The binder covers a patch of an MmcQ-like protein where several strands lie beside a short helix. Tryptophans and aliphatic side chains give the patch a nonpolar floor, and lysines, an arginine and a pair of acidic loop residues lie around it. The binder is a helical minibinder of 91 residues. All structures and outcomes described here are computed predictions, and none has been measured.

Target sequence: MTPDSFRELALSFENVVETPNVNKNSFKVDEKIFITIDNVNMKAVFRLTPKEQQKFSDLDPSAIYPAQAGWGKQGWTIFELNFIEAETIEEVLKLSYCSAAPDELAAKYK

Starting binder sequence: SSPRDLEEIRAEIERIKRMVNIFAIEAYRGSEKAGALFATTEDALAKVLKRIRRLLKEEPGNEELKELLARASALLARAAFVMAETPSRPR

Computed backbone of the complex, before any changes:
């Protein structure tokens, strides 16, 4: 998945706002950030629940692992996007969006 | 907007500015507290931004509200920048 296709996918969810910064980009809904991405290294940090974090980390620990320090304890999870199938990225993106979005918006994607 | 509403929002933005400063220090230091500090800072920013936007819907030309919106938005952008840099740093 390319940086541009990832960006378009993230923006496809209702009320997503982009916060660009040089080589990094953040996406938020309802004023809450659910993803940051380093477009140079294709390393993204997703807002997930601890249960979702464990599920995906167990599938491929080399490519999917908790963020450092207390970030990981909150559910923030690193995804090495170049080593992950597009279908999995789409699933996690939806889960991450739903963890930040108000229930009424999240319901549209379930 | 009443003068009280504006004063409450200004006070809240100053409080959040201090929270963002503390969060940034802890995040760049690699503190175990960073994620929790971000969560509380983000929640406070979300609440104040929603309040400002709601008031702006009632008074779209209010320059004071526009300035407060810009200040709160800049704090969120600063917190987002710190968050983007710190969870994936090498050990």
């Amino acid at each position: 998945m390319t940086p541009d296709s990832f960006r378009e996918l993230a923006l496809s969810f209702e009320n997503v706002v982009e916060t660009p910064n040089v080589n990094k980009n953040s996406f938020k809904v309802d004023e809450k950030i659910f993803i940051t991405i380093d477009n140079v290294n294709m390393k993204a940090v997703f807002r997930l629940t601890p249960k979702e974090q464990q599920k995906f980390s167990d599938l491929d620990p080399s490519a999917i692992y908790p963020a450092q320090a207390g970030w990981g304890k909150q559910g923030w999870t690193i995804f090495e996007l170049n080593f992950i199938e597009a279908e999995t990225i789409e699933e996690v993106l939806k889960l991450s969006y739903c963890s930040a979005a108000p229930d009424e918006l999240a319901a549209k994607y379930k | 907007s009443s003068p009280r509403d504006l004063e409450e929002i200004r006070a809240e933005i100053e409080r959040i500015k201090r929270m963002v400063n503390i969060f940034a220090i802890e995040a760049y230091r690699g503190s175990e507290k960073a994620g929790a500090l971000f969560a509380t800072t983000e929640d406070a920013l979300a609440k104040v931004l929603k309040r400002i936007r709601r008031l702006l819907k009632e008074e779209p030309g209010n320059e004071e509200l526009k300035e407060l919106l810009a200040r709160a938005s800049a704090l969120l952008a600063r917190a987002a920048f710190v968050m983007a840099e710190t969870p994936s740093r090498p050990r």

In the starting design, the binder's F23, A34, F38, M83 and P87 gather around the target's W71, with F38 and M83 also reaching target W76. On helix 2, binder E42 forms a salt bridge with target R47, while binder D43, K50 and R53 pair with target K32, D30 and E31, respectively. Helix 3 lies across the target's strands and ends in a tail that passes target Q68. Each trial makes a mutation in the best design so far.

Trial 1 makes R89K in the binder's tail, and predicted binding stays about the same. The arginine only grazes target Q68, whereas the lysine rests against it; elsewhere, binder D43 loses its salt bridge to target K32. Exchanging one long, positive side chain for another brings no net benefit, and the starting design stays.

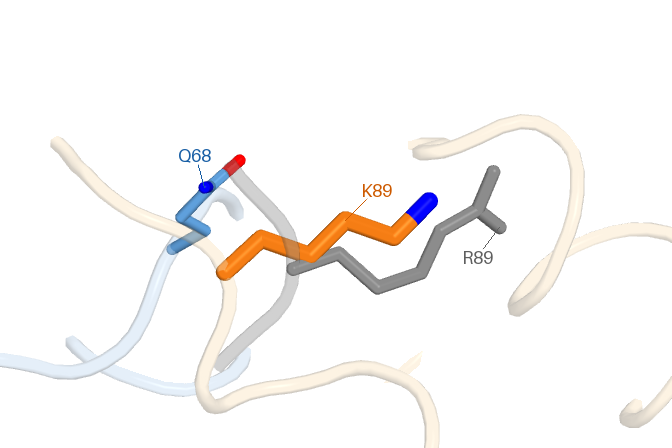
R89K beside target Q68, with the old side chain in gray, the new one in orange and the target's residues in blue. These views use one predicted model apiece and draw its polar contacts as dashes; the discussion ignores those that don't recur across predictions.

In trial 2, the neighboring mutation P90E leaves predicted binding essentially unchanged. The proline's faint contact with target Q68 gives way to a glutamate with no lasting partner. Binder L76 gains contact with target E31, and the bridge from binder D43 to target K32 again disappears. The mutation is not kept.

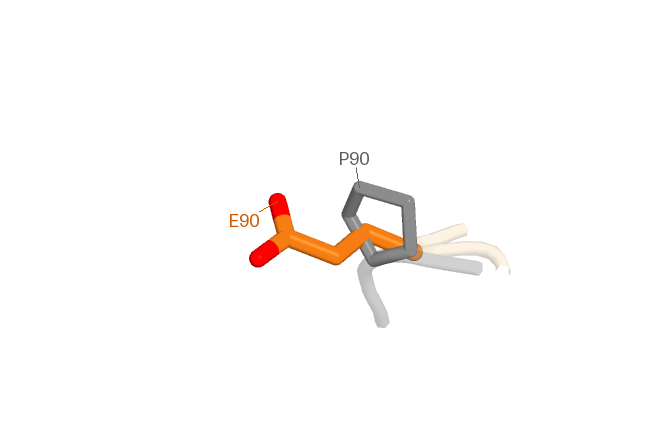
P90E, with no target residue near enough to be drawn.

Trial 3 places E42L in helix 2, and the variant is predicted to bind far more weakly. The glutamate lies against target K32, accepts a hydrogen bond from the backbone of target I33 and pairs with target R47. Leucine can make neither polar interaction, which probably explains the loss. The variant cannot be placed reliably on the target, so its own contacts are unknown. E42 stays.

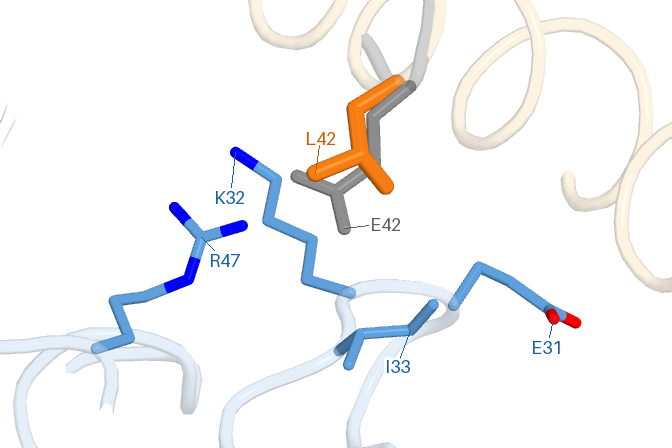
E42L, with the variant laid onto the earlier design's pose, near target E31, K32, I33 and R47.

Trial 4, A80P in helix 3, is predicted to diminish binding greatly. The alanine lightly brushes target S26 and I33, while the proline presses against I33 and T36, and the binder shifts. Binder F81 now meets target K24, but binder E32 loses its contacts with target A69 and G70, and binder L76 leaves target K28. Proline lacks the amide hydrogen used in helical hydrogen bonds, so it may distort the helix or crowd a close approach. The alanine is retained.

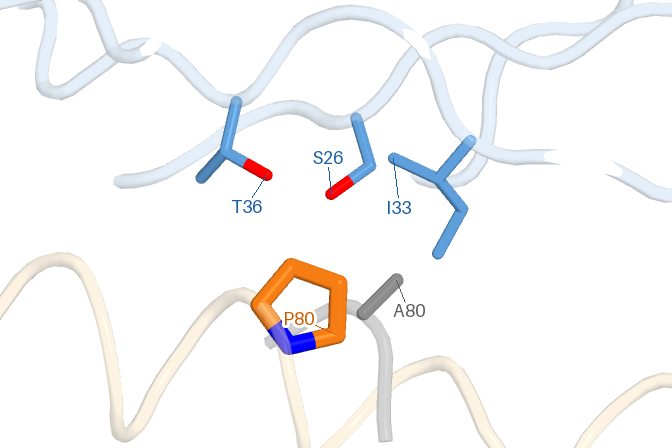
A80P, with the old binder laid onto the new pose, beside target S26, I33 and T36.

Trial 5 returns to the tail with P90S, which has no appreciable effect on predicted binding. Serine, like proline, only skims target Q68. Together with the glutamate variant, this suggests that the rigid ring at position 90 matters little. The best design so far is unchanged.

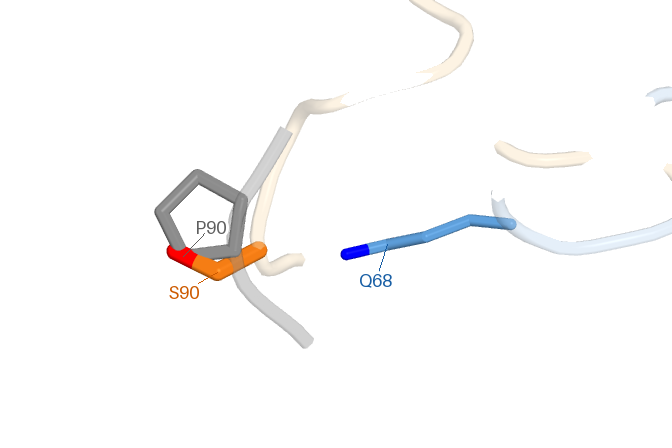
P90S next to target Q68.

With R89L in trial 6, the design is predicted to bind more tightly. Leucine makes the same marginal contact with target Q68 that arginine does, and binder S88 loses contact with target I78, so the contacts do not explain the gain. Since lysine makes no difference here, removing the positive charge may be what helps, although that is only an inference. R89L is carried forward.

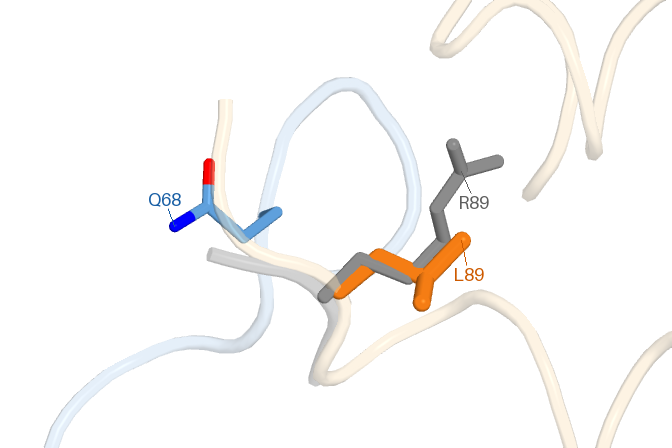
R89L next to target Q68.

Trial 7 introduces E32Y in the loop between helices 1 and 2, and predicted binding holds level. The glutamate lies against target A69 and forms a salt bridge with target K73. Tyrosine keeps the contact with A69 and gives up the charge pair at no evident cost. It is not adopted.

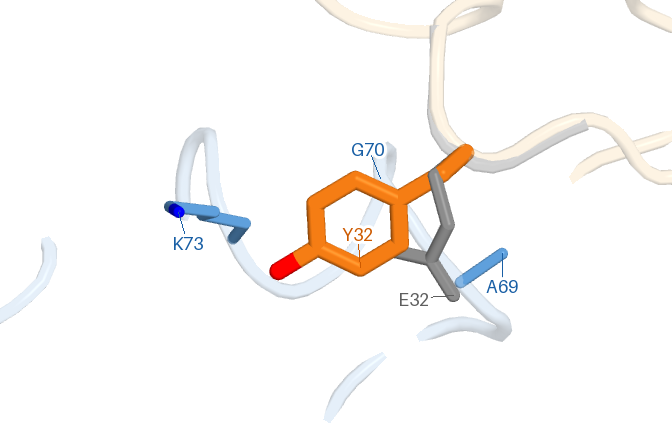
E32Y with target A69, G70 and K73.

Trial 8, R4L near the start of helix 1, is predicted to leave binding much as it is. Neither side chain has a persistent contact with the target, which fits a position outside the interface. R4 remains.

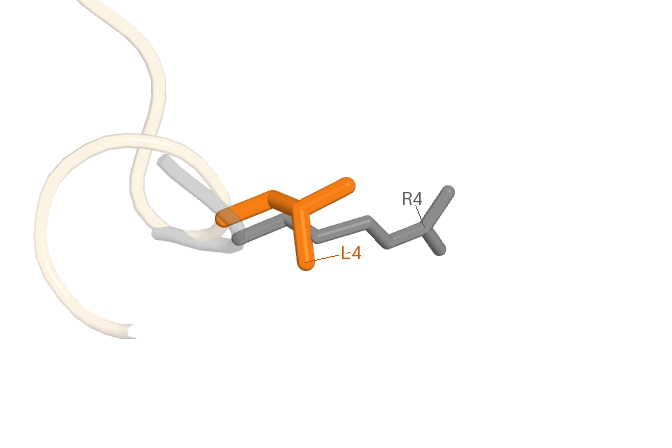
R4L, with no target residue within drawing range.

In trial 9, E32N gives a design predicted to bind about as tightly as the best so far. Asparagine only brushes target A69, G70 and K73, surrendering both the glutamate's close contact with A69 and its bridge to K73. Neither seems essential, perhaps because water competes well for polar groups at the rim of an interface. E32 is left in place.

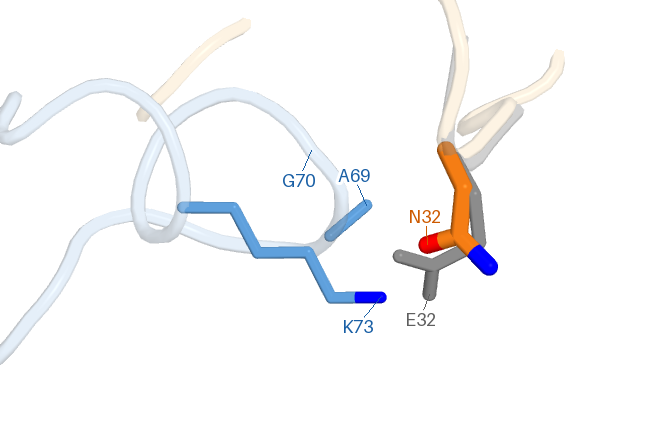
E32N with target A69, G70 and K73.

Trial 10 makes A27L in helix 1, with little change in predicted binding. Leucine settles against target W71, which alanine hardly reaches. Binder G35 gains backbone hydrogen bonds to target A69 and Q74, and binder F38 trades target W76 for I33. However, binder A34 leaves W71, and binder E32 loses its bridge to target K73. The gains and losses appear to cancel, and the mutation is set aside.

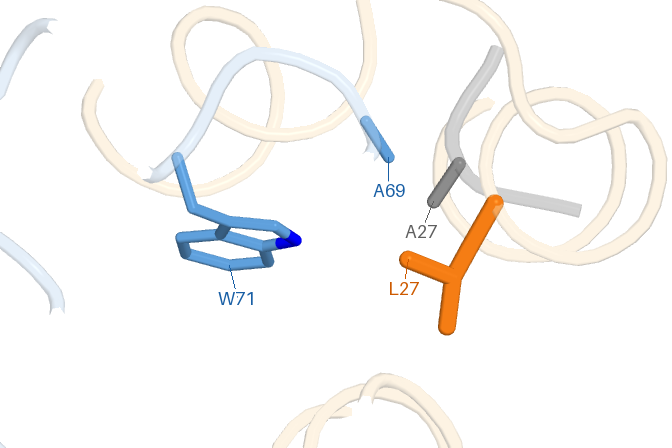
A27L beside target A69 and W71.

Trial 11 puts P87Y just beyond helix 3, and predicted binding is about the same. Proline touches target W71 and shares a backbone hydrogen bond with target Q68. Tyrosine preserves both and also spreads over target V45, A67 and I78. Covering more surface is evidently not enough here, and the tyrosine is not kept.

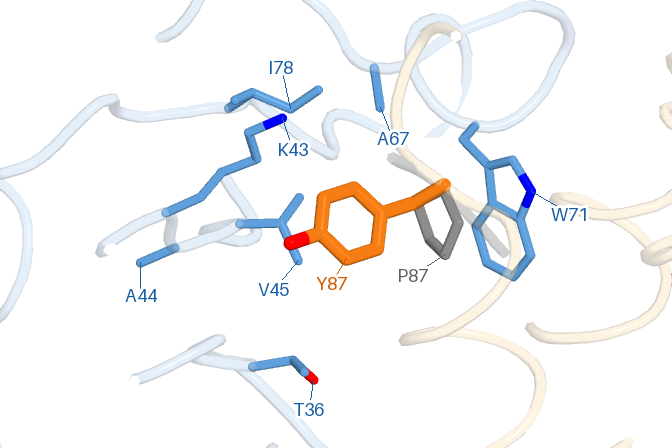
P87Y among target residues including V45, A67, W71 and I78.

Trial 12, P87V at the same position, is predicted to boost binding. Valine loses the backbone hydrogen bond to target Q68, but keeps target W71 and adds V45 and W76. A compact, branched side chain plausibly fits this nonpolar cluster better than either proline or tyrosine, neither of which rests against W76. P87V joins R89L in the best design so far.

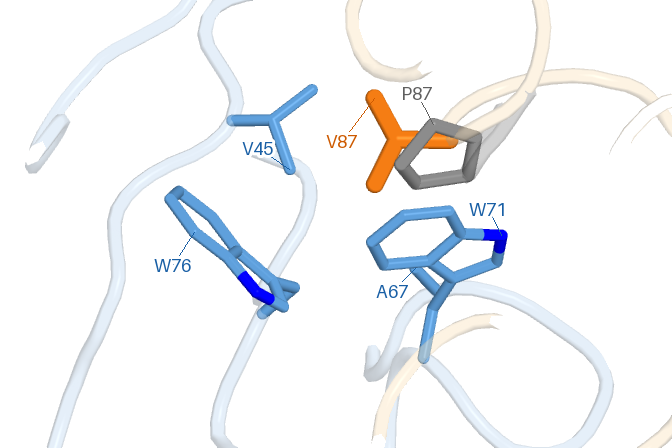
P87V with target V45, A67, W71 and W76.

In trial 13, A39G in helix 2 makes no clear difference to predicted binding. Alanine has only glancing contact with target R47 and Q74, and glycine has none that persists. The methyl group seems to contribute little, but removing it gains nothing, so A39 stays.

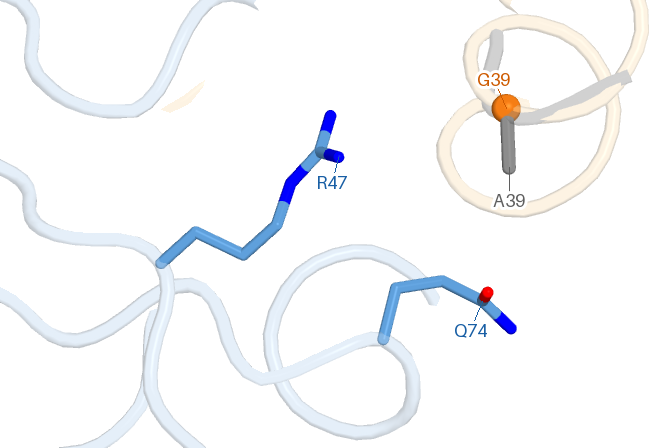
A39G near target R47 and Q74.

Trial 14 makes V87I, and the variant is predicted to bind about equally well. Isoleucine meets target V45, W71 and W76 just as valine does, while binder M83 exchanges target T36 for I33. Both side chains branch close to the backbone, and the site appears to accept the extra carbon without rewarding it. Valine is retained.

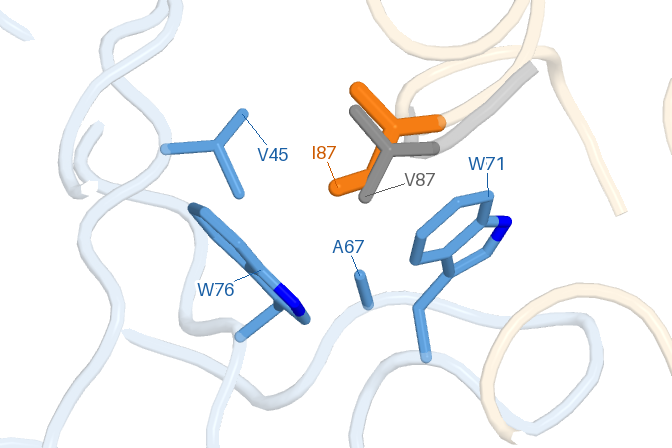
V87I with target V45, A67, W71 and W76.

With F38A in helix 2, trial 15 yields a design predicted to bind more weakly. Alanine still touches target W71, but a methyl group covers much less of a tryptophan than a phenyl ring can, which is a likely cause. Binder K50 also loses its salt bridge to target D30. A new backbone hydrogen bond between binder G35 and target A69 does not compensate, nor do new contacts from binder M83 and V87 to target I33 and T36, respectively. F38 stays.

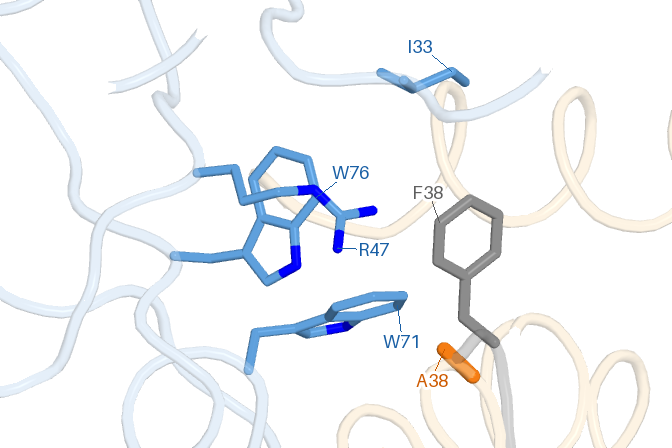
F38A among target I33, R47, W71 and W76.

Trial 16 changes the binder's C-terminal residue with R91Y, and predicted binding scarcely moves. Arginine leans on target Q68, whereas tyrosine only grazes it; meanwhile, binder E85 gains a backbone hydrogen bond to target K24. The end of the tail seems tolerant of such exchanges, and the mutation is not carried forward.

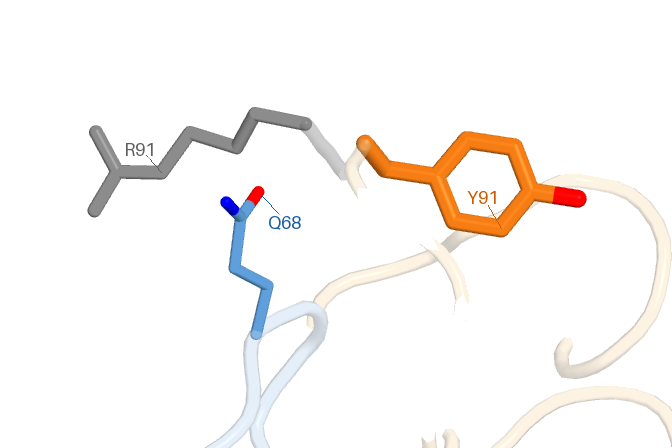
R91Y beside target Q68.

Trial 17, L76F in helix 3, is predicted to boost binding. Leucine lies against target K28, and phenylalanine keeps that contact while extending to target E31 and I33. Lysine and glutamate have nonpolar carbons beneath their charged tips, and together with the isoleucine these probably form a surface that the broader ring covers more fully. L76F is kept.

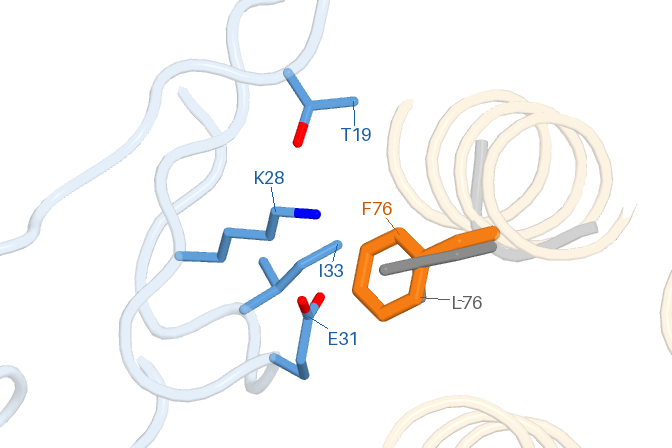
L76F with target T19, K28, E31 and I33.

The best design overall carries L76F, P87V and R89L. It is predicted to bind far more tightly than the starting design, and its interface is modelled with confidence.

Final binder sequence: SSPRDLEEIRAEIERIKRMVNIFAIEAYRGSEKAGALFATTEDALAKVLKRIRRLLKEEPGNEELKELLARASALFARAAFVMAETVSLPR

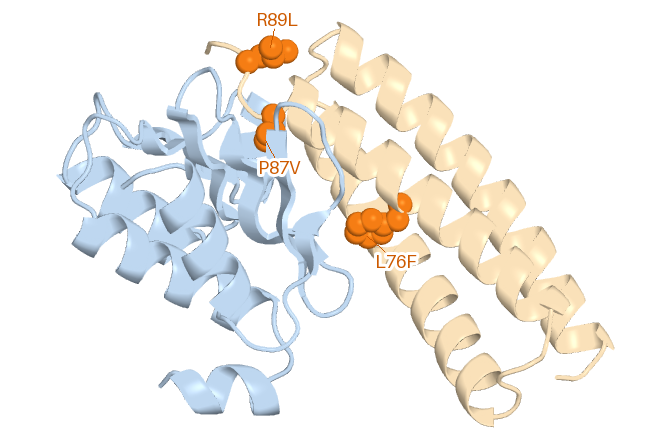
The whole final complex, with the target in pale blue, the binder in pale orange and the side chains that differ from the start as orange spheres.

The predictions favor a binder that surrounds the target's W71 and W76 with well-fitted nonpolar side chains. On the binder, that means a large ring such as phenylalanine at 38 and valine or isoleucine at 87. Binder F23, A34 and M83 complete this cluster, although no trial tests them. At binder position 76, phenylalanine is favored over leucine for covering target K28, E31 and I33.

The polar anchor appears to be binder E42, whose carboxylate meets both target R47 and the backbone of I33. Binder K50 and R53 complement target D30 and E31, but their individual worth is untested. In the tail, leucine is favored over arginine or lysine at 89, for reasons the contacts leave open, while the substitutions tried at binder positions 4, 27, 32, 39, 90 and 91 make little difference. The predictions argue against making position 42 nonpolar, shrinking F38 to alanine or putting proline into helix 3 at 80, and they favor added bulk only where it fits the target's surface.